Reading the interface between a minibinder and ribosomal protein eS24

The target is small ribosomal subunit protein eS24 from Fervidicoccus: MSLNEKQPSQIIDLGDQLSLEIVNDVKNPLIGRREISGYVYHQGKGTPSLGVLRTKVAEKMKVDLGSIYVISLVTEYGIGRSKVLFHIYPNKKAAERFVPKYIIERNKTLQEEMQEAEEKEKKQKEKEQKSEEKKEGQ

The starting binder has 71 residues: SPEEQDRLIDRLSDARFDRIMERFDAAFARVAQAPESEQERRFDALFEAYDRRIDRLSRAYKRAKAIRRAQ

In silico complex, binder last:
């Protein structure tokens, strides 16, 4: 029995009655991008959101959330599964370098949206403070 | 239907991303095999072209979604 050629598809329990079947797992060694395709099983539930799916896969595969994105998720209606493709990069900088903004936006979790809003508010306050300091320094 | 149009926009955009990535990967591999003296310039040009195509794709996606919502 050869473990290298005809292994069964790897199935990962994602919790919440979701599971992932990995069909292909290909790494581009020059860029370091890992491309994983397969199926998400969600019997008795609707299609999961991209942010939820991304978070669960990141946790189970022990990769940083900023380094993984769901590229496509296409539901096969009637049989409770969806075809998925996701990318894993070496780090967040690499992922943001290659992944189109529209895909990054589709993948954002509520947590990421809240963090971006907090950072924007903080930068606005710093900009206003610097402007006040300039006036006083005259 | 609006839902079918939404899914079509996603499918077409994602397929275009796949093609852009395939072309990028092939070009990257070729530049990596070129003479070292040429590599920096050719990688810079490759990433610049990639960036332009990806930015154009992302803007087209947003516009298509906005037009669909307005209808």

Two binder helices cover a site built around target Leu30, Ile31, Ile71, Phe98, Pro100, Tyr102 and Ile103, with charged Arg33, Glu35, Arg97 and Arg106 alongside. All structures and binding effects here come from computer modelling, not measurement. Each mutant is compared with its parent, the best design so far.

Met21Asp replaces a methionine resting against target Arg33 and Phe98. Predicted binding is greatly reduced. The aspartate pairs with Arg33 but lies near target Glu35, so lost packing and charge repulsion probably outweigh the new salt bridge.

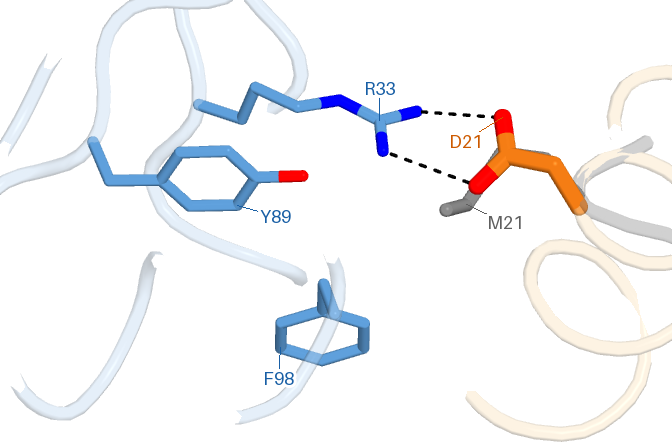
Met21Asp, with the old side chain gray, the new one orange, and target Arg33, Tyr89 and Phe98 blue. Dashes in these pictures mark polar contacts in a single prediction; a bond that most other predictions lack is treated as absent in the text.

Ile54Leu alters a second-helix residue touching target Pro100. Predicted affinity is higher, and this mutant becomes the parent. Leucine keeps that contact, while binder Ser58 gains packing and a hydrogen bond with target Tyr102. Moving the side-chain branch may let the helix settle more comfortably.

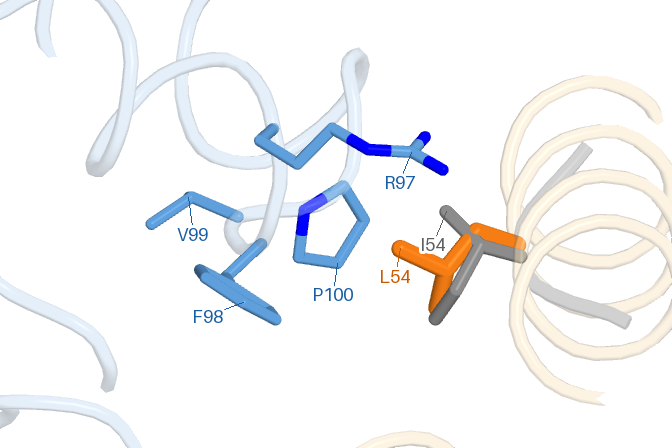
Ile54Leu beside target Phe98 and Pro100.

Phe17Tyr/Ala32Glu changes a ring nestled among target Ile71, His87, Pro100 and Ile103, and an alanine without a steady partner. The mutant is predicted to bind far worse. Tyr17 hydrogen-bonds to the target Phe98 backbone but loses His87, and Glu32 grazes target Leu30. This pair alone cannot show which substitution is responsible.

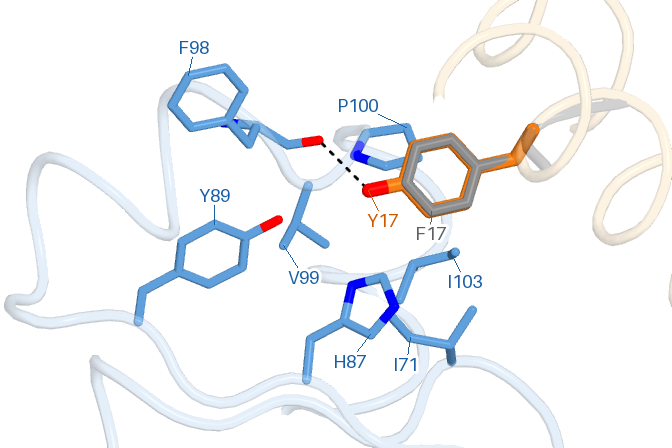
Phe17Tyr among target Ile71, His87, Phe98 and Pro100.

Ala27Leu enlarges a first-helix residue that makes no lasting target contact. Predicted binding is improved, and the substitution is kept. The leucine also stays clear of the target, so its effect is presumably indirect. Binder Phe28 moves from target Leu30 to Phe98 and binder Ala32 reaches Leu30, although binder Phe24 and Asp51 lose contacts.

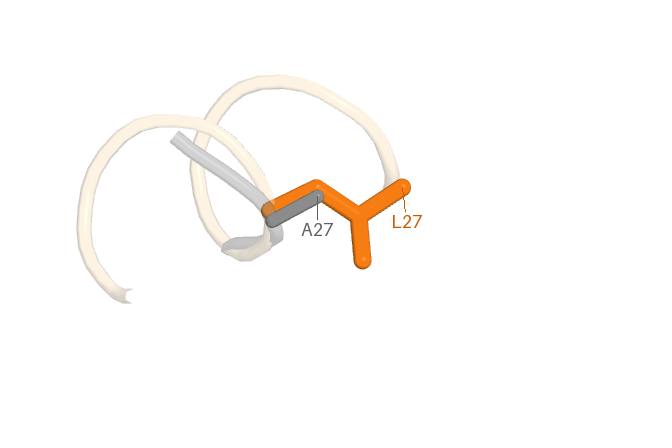
Ala27Leu, with no target residue near enough to draw.

Phe47Tyr/Tyr61Ile changes two second-helix rings, the first lying against target Arg97 and Phe98, the second against Tyr102. Predicted affinity is much lower. The binder docks differently, with Tyr47 by target Ile71 and His87 and Ile61 out of contact. Losing the ring at 61 may loosen the original arrangement.

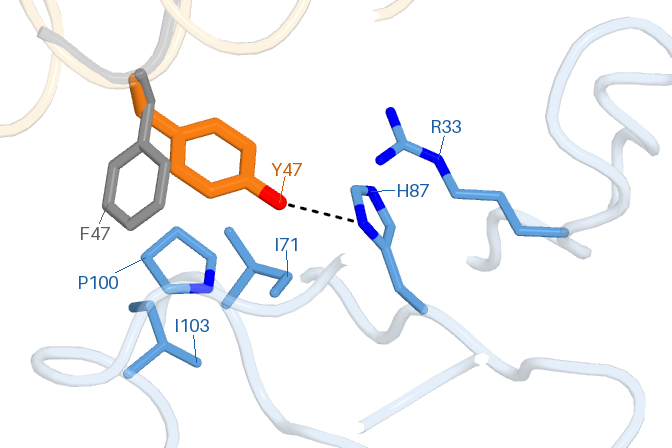
Phe47Tyr near target Ile71, His87 and Pro100, with the parent laid onto the new pose.

Asp25Lys reverses a charge that pairs with target Arg33 and lies close to Glu35. Predicted binding is sharply reduced. Lysine now pairs with Glu35 and faces the like charge of Arg33, and binder Ala32 leaves target Leu30. The salt bridges are apparently not interchangeable from this position.

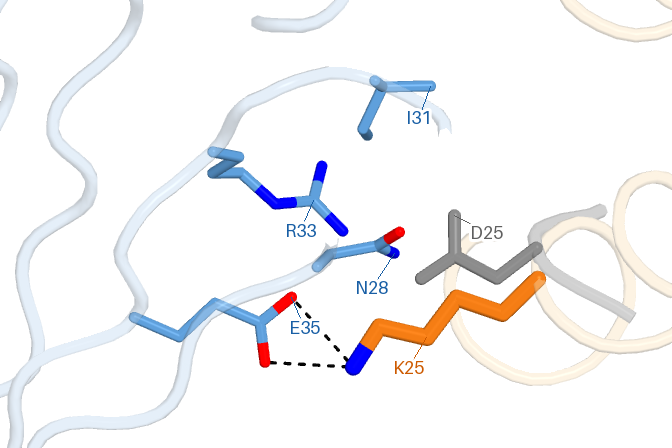
Asp25Lys with target Arg33 and Glu35.

Phe17Leu removes the ring that sits among target Ile71, His87, Pro100 and Ile103. This mutant is predicted to bind much worse. The binder takes another pose, with Leu17 against target Ile31 and Phe98. Hydrophobicity alone seems insufficient, perhaps because leucine cannot fill the space a broad ring occupies.

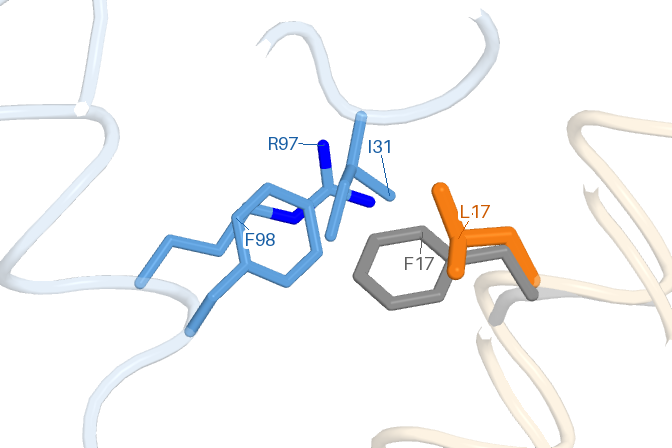
Phe17Leu near target Ile31, Arg97 and Phe98, with the parent laid onto the new pose.

Asp14Val replaces an aspartate that hydrogen-bonds to target Tyr102 and forms a salt bridge with Arg106. Predicted affinity is far lower. No reliable placement of the binder emerges, so new contacts cannot be read. Valine's side chain can make neither interaction, which suggests that a polar anchor has been lost.

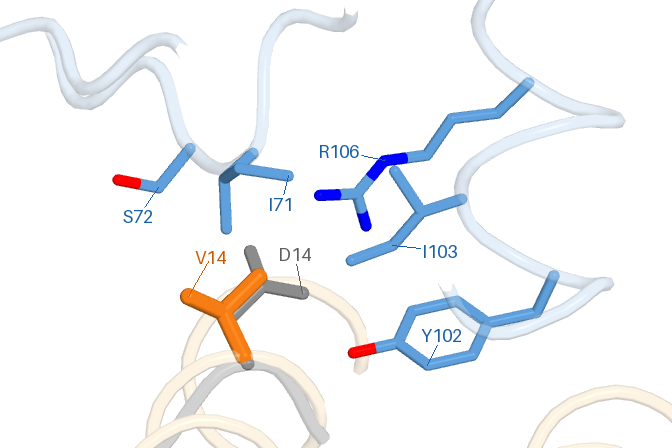
Asp14Val laid onto the parent's pose, beside target Tyr102 and Arg106.

Ser58Asp changes a serine that touches target Tyr102 and hydrogen-bonds to the backbone of Lys101 and Tyr102. Predicted binding is essentially unchanged, and the parent stays. Aspartate preserves those bonds while leaning toward Lys101, so either small hydrogen-bond acceptor seems to serve.

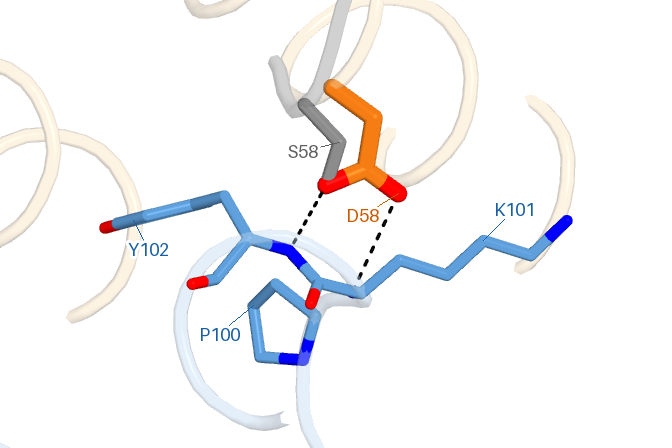
Ser58Asp with target Pro100, Lys101 and Tyr102.

Asp14Pro/Leu57Met changes the aspartate linked to target Tyr102 and Arg106, together with a leucine that also touches Tyr102. Predicted binding is greatly reduced, and the pose is uncertain. Proline removes the carboxylate and may distort the first helix, though the methionine's share cannot be separated.

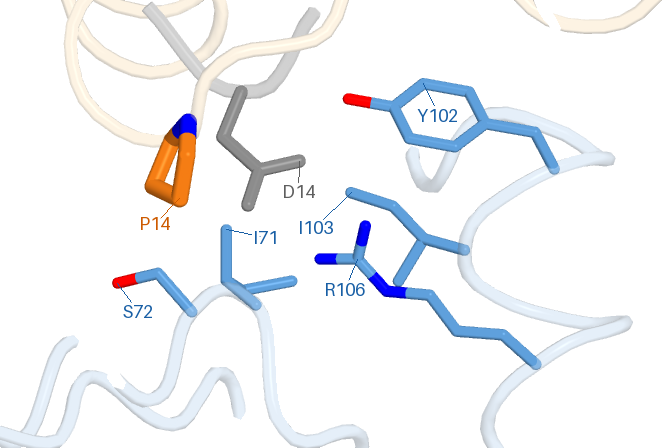
Asp14Pro laid onto the parent's pose, near target Tyr102 and Arg106.

Asp14Ala trims the same partner of target Tyr102 and Arg106 to a methyl group. The mutant is predicted to bind far worse, again without a dependable pose. Since alanine is small and suits helices, the missing carboxylate is a likelier common cause at this position than bulk or backbone strain.

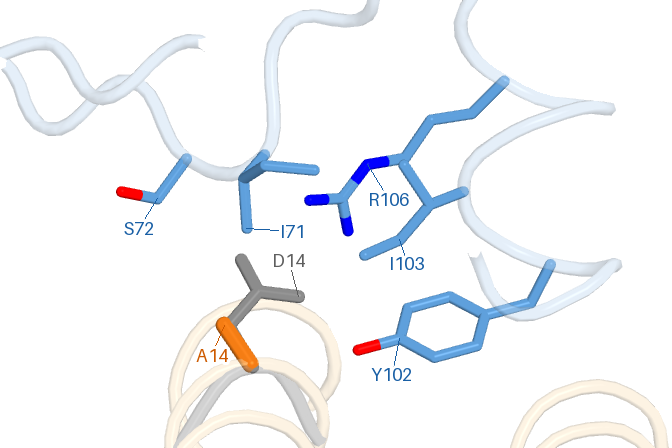
Asp14Ala laid onto the parent's pose, facing target Tyr102 and Arg106.

Asp25Gln neutralizes the aspartate paired with target Arg33 near Glu35. Predicted affinity is much lower. Glutamine instead hydrogen-bonds to target Asn28 and touches Leu30, and the surrounding packing rearranges. Together with the lysine mutant, this suggests that holding Arg33 matters more than relieving repulsion from Glu35.

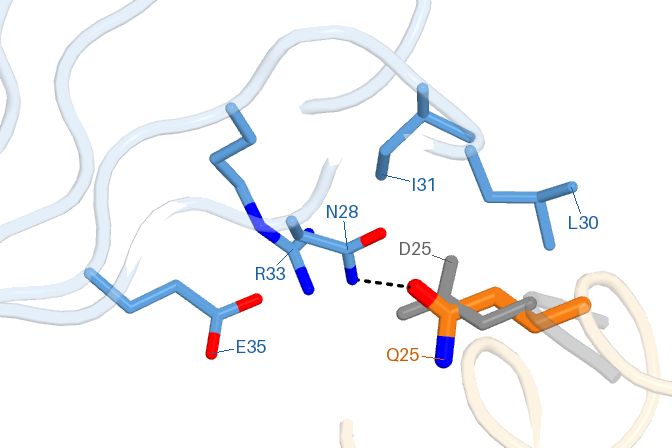
Asp25Gln among target Asn28, Leu30, Arg33 and Glu35.

Phe47Tyr, now alone, adds a hydroxyl to the ring against target Arg97 and Phe98. Predicted binding is about the same, and the parent is retained. Tyrosine keeps the packing and adds a hydrogen bond to the Arg97 backbone. The earlier loss with Phe47Tyr/Tyr61Ile therefore points to Tyr61Ile, alone or in combination.

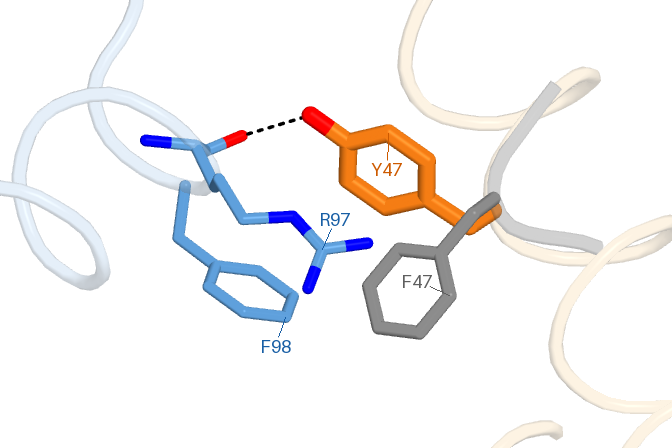
Phe47Tyr beside target Arg97 and Phe98.

Asp55Trp/Tyr61Trp replaces an aspartate that brushes target Lys101 and the tyrosine against Tyr102. Predicted binding is strongly reduced. The binder shifts, bringing Trp55 to target Val26, Lys27, Asn28 and Glu35, and Trp61 to target Leu30. One or both bulky rings may fit the original pose poorly.

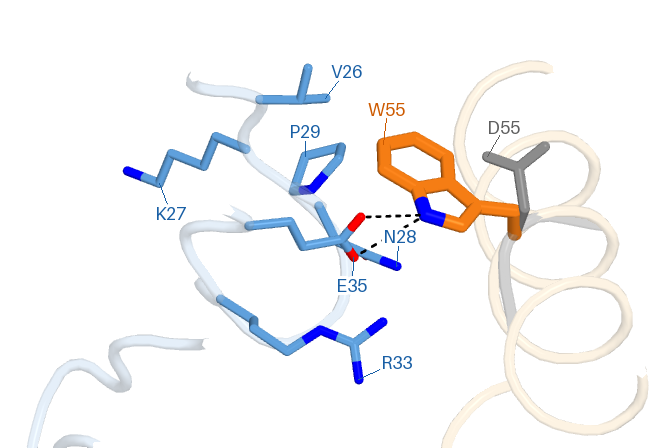
Asp55Trp near target Val26, Lys27, Asn28 and Glu35, with the parent laid onto the new pose.

Asp18Leu/Glu22Arg replaces two first-helix acids, neither in steady contact with the target. The mutant is predicted to bind better and becomes the parent. Leu18 meets target Leu85, and Arg22 forms a salt bridge with target Glu35 despite nearby Arg33. Both plausibly extend the interface across the target's strands, but neither can be credited alone.

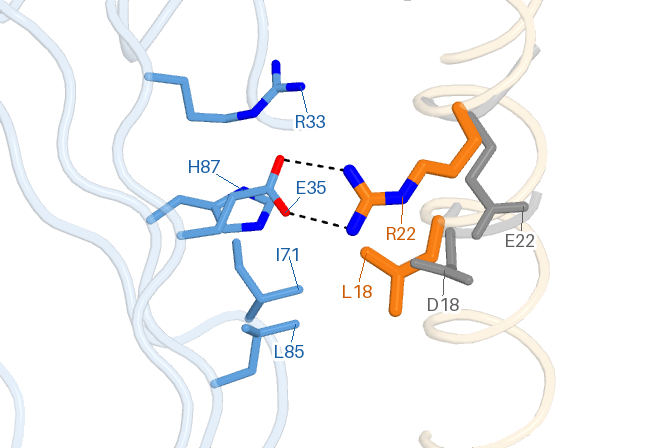
Asp18Leu/Glu22Arg with target Arg33, Glu35 and Leu85.

Phe17Tyr/Phe47Tyr adds hydroxyls to the ring against target Ile71, Pro100 and Ile103 and to the ring against Arg97 and Phe98. Predicted affinity is little changed, so neither is carried forward. Both keep their packing and hydrogen-bond to the target backbone. Tolerance of Tyr17 here casts suspicion on Ala32Glu in the earlier pair, although the parents differ.

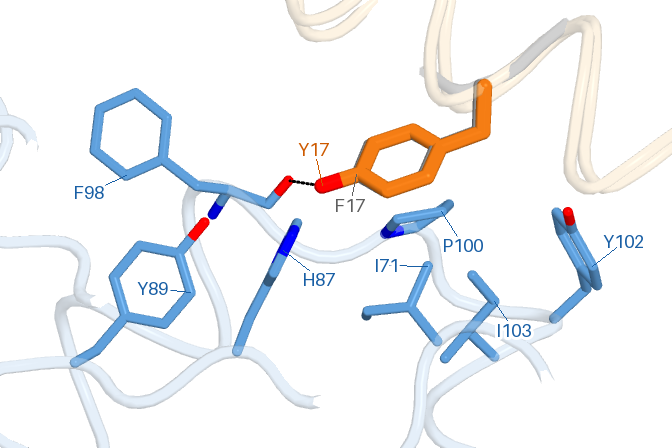
Phe17Tyr beside target Ile71, Phe98, Pro100 and Ile103.

Leu18Phe/Leu54Tyr puts rings in place of the leucines touching target Leu85 and Pro100. Predicted binding is reduced. Both contacts persist, and Phe18 also reaches target Ile71, so the contacts do not explain the decline.

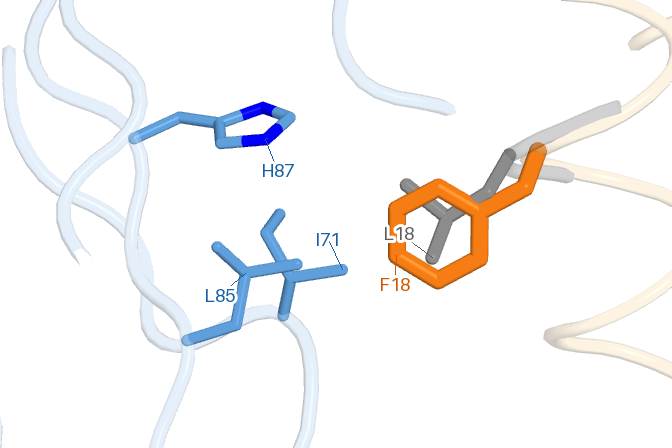
Leu18Phe with target Ile71, Leu85 and His87.

The best design of the series carries Asp18Leu/Glu22Arg/Ala27Leu/Ile54Leu and is predicted to bind far better than the start, with a confidently modelled interface. Its sequence is: SPEEQDRLIDRLSDARFLRIMRRFDALFARVAQAPESEQERRFDALFEAYDRRLDRLSRAYKRAKAIRRAQ

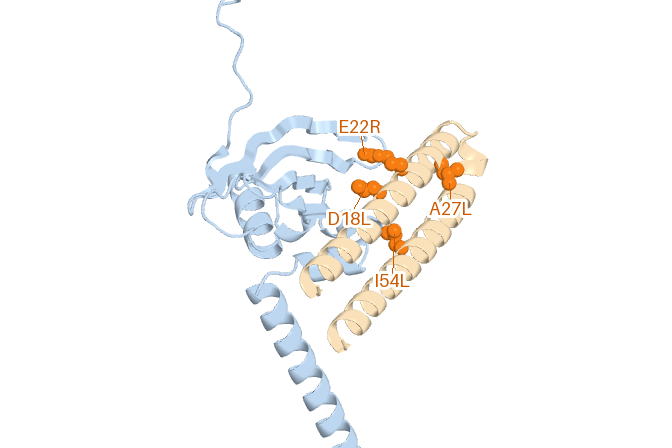
The final complex, with the target pale blue, the binder pale orange, and side chains that differ from the start as orange spheres.

On the binder's first helix, the predictions favor aspartate at 14 for target Tyr102 and Arg106, an aromatic ring at 17 for target Ile71, Pro100 and Ile103, and methionine at 21 and aspartate at 25 for target Arg33. They also favor leucine at 18 together with arginine at 22, reaching target Leu85 and Glu35, and leucine at 27, away from direct contact.

On the second helix, they favor phenylalanine or tyrosine at 47 against target Arg97 and Phe98, leucine at 54 on target Pro100, serine or aspartate at 58 for the target backbone, and probably tyrosine at 61 against target Tyr102. They argue against removing the acids at 14 or 25, placing an acid at 21 or losing the ring at 17, and, less certainly, against glutamate at 32 or bulkier rings at 18 and 54 or at 55 and 61.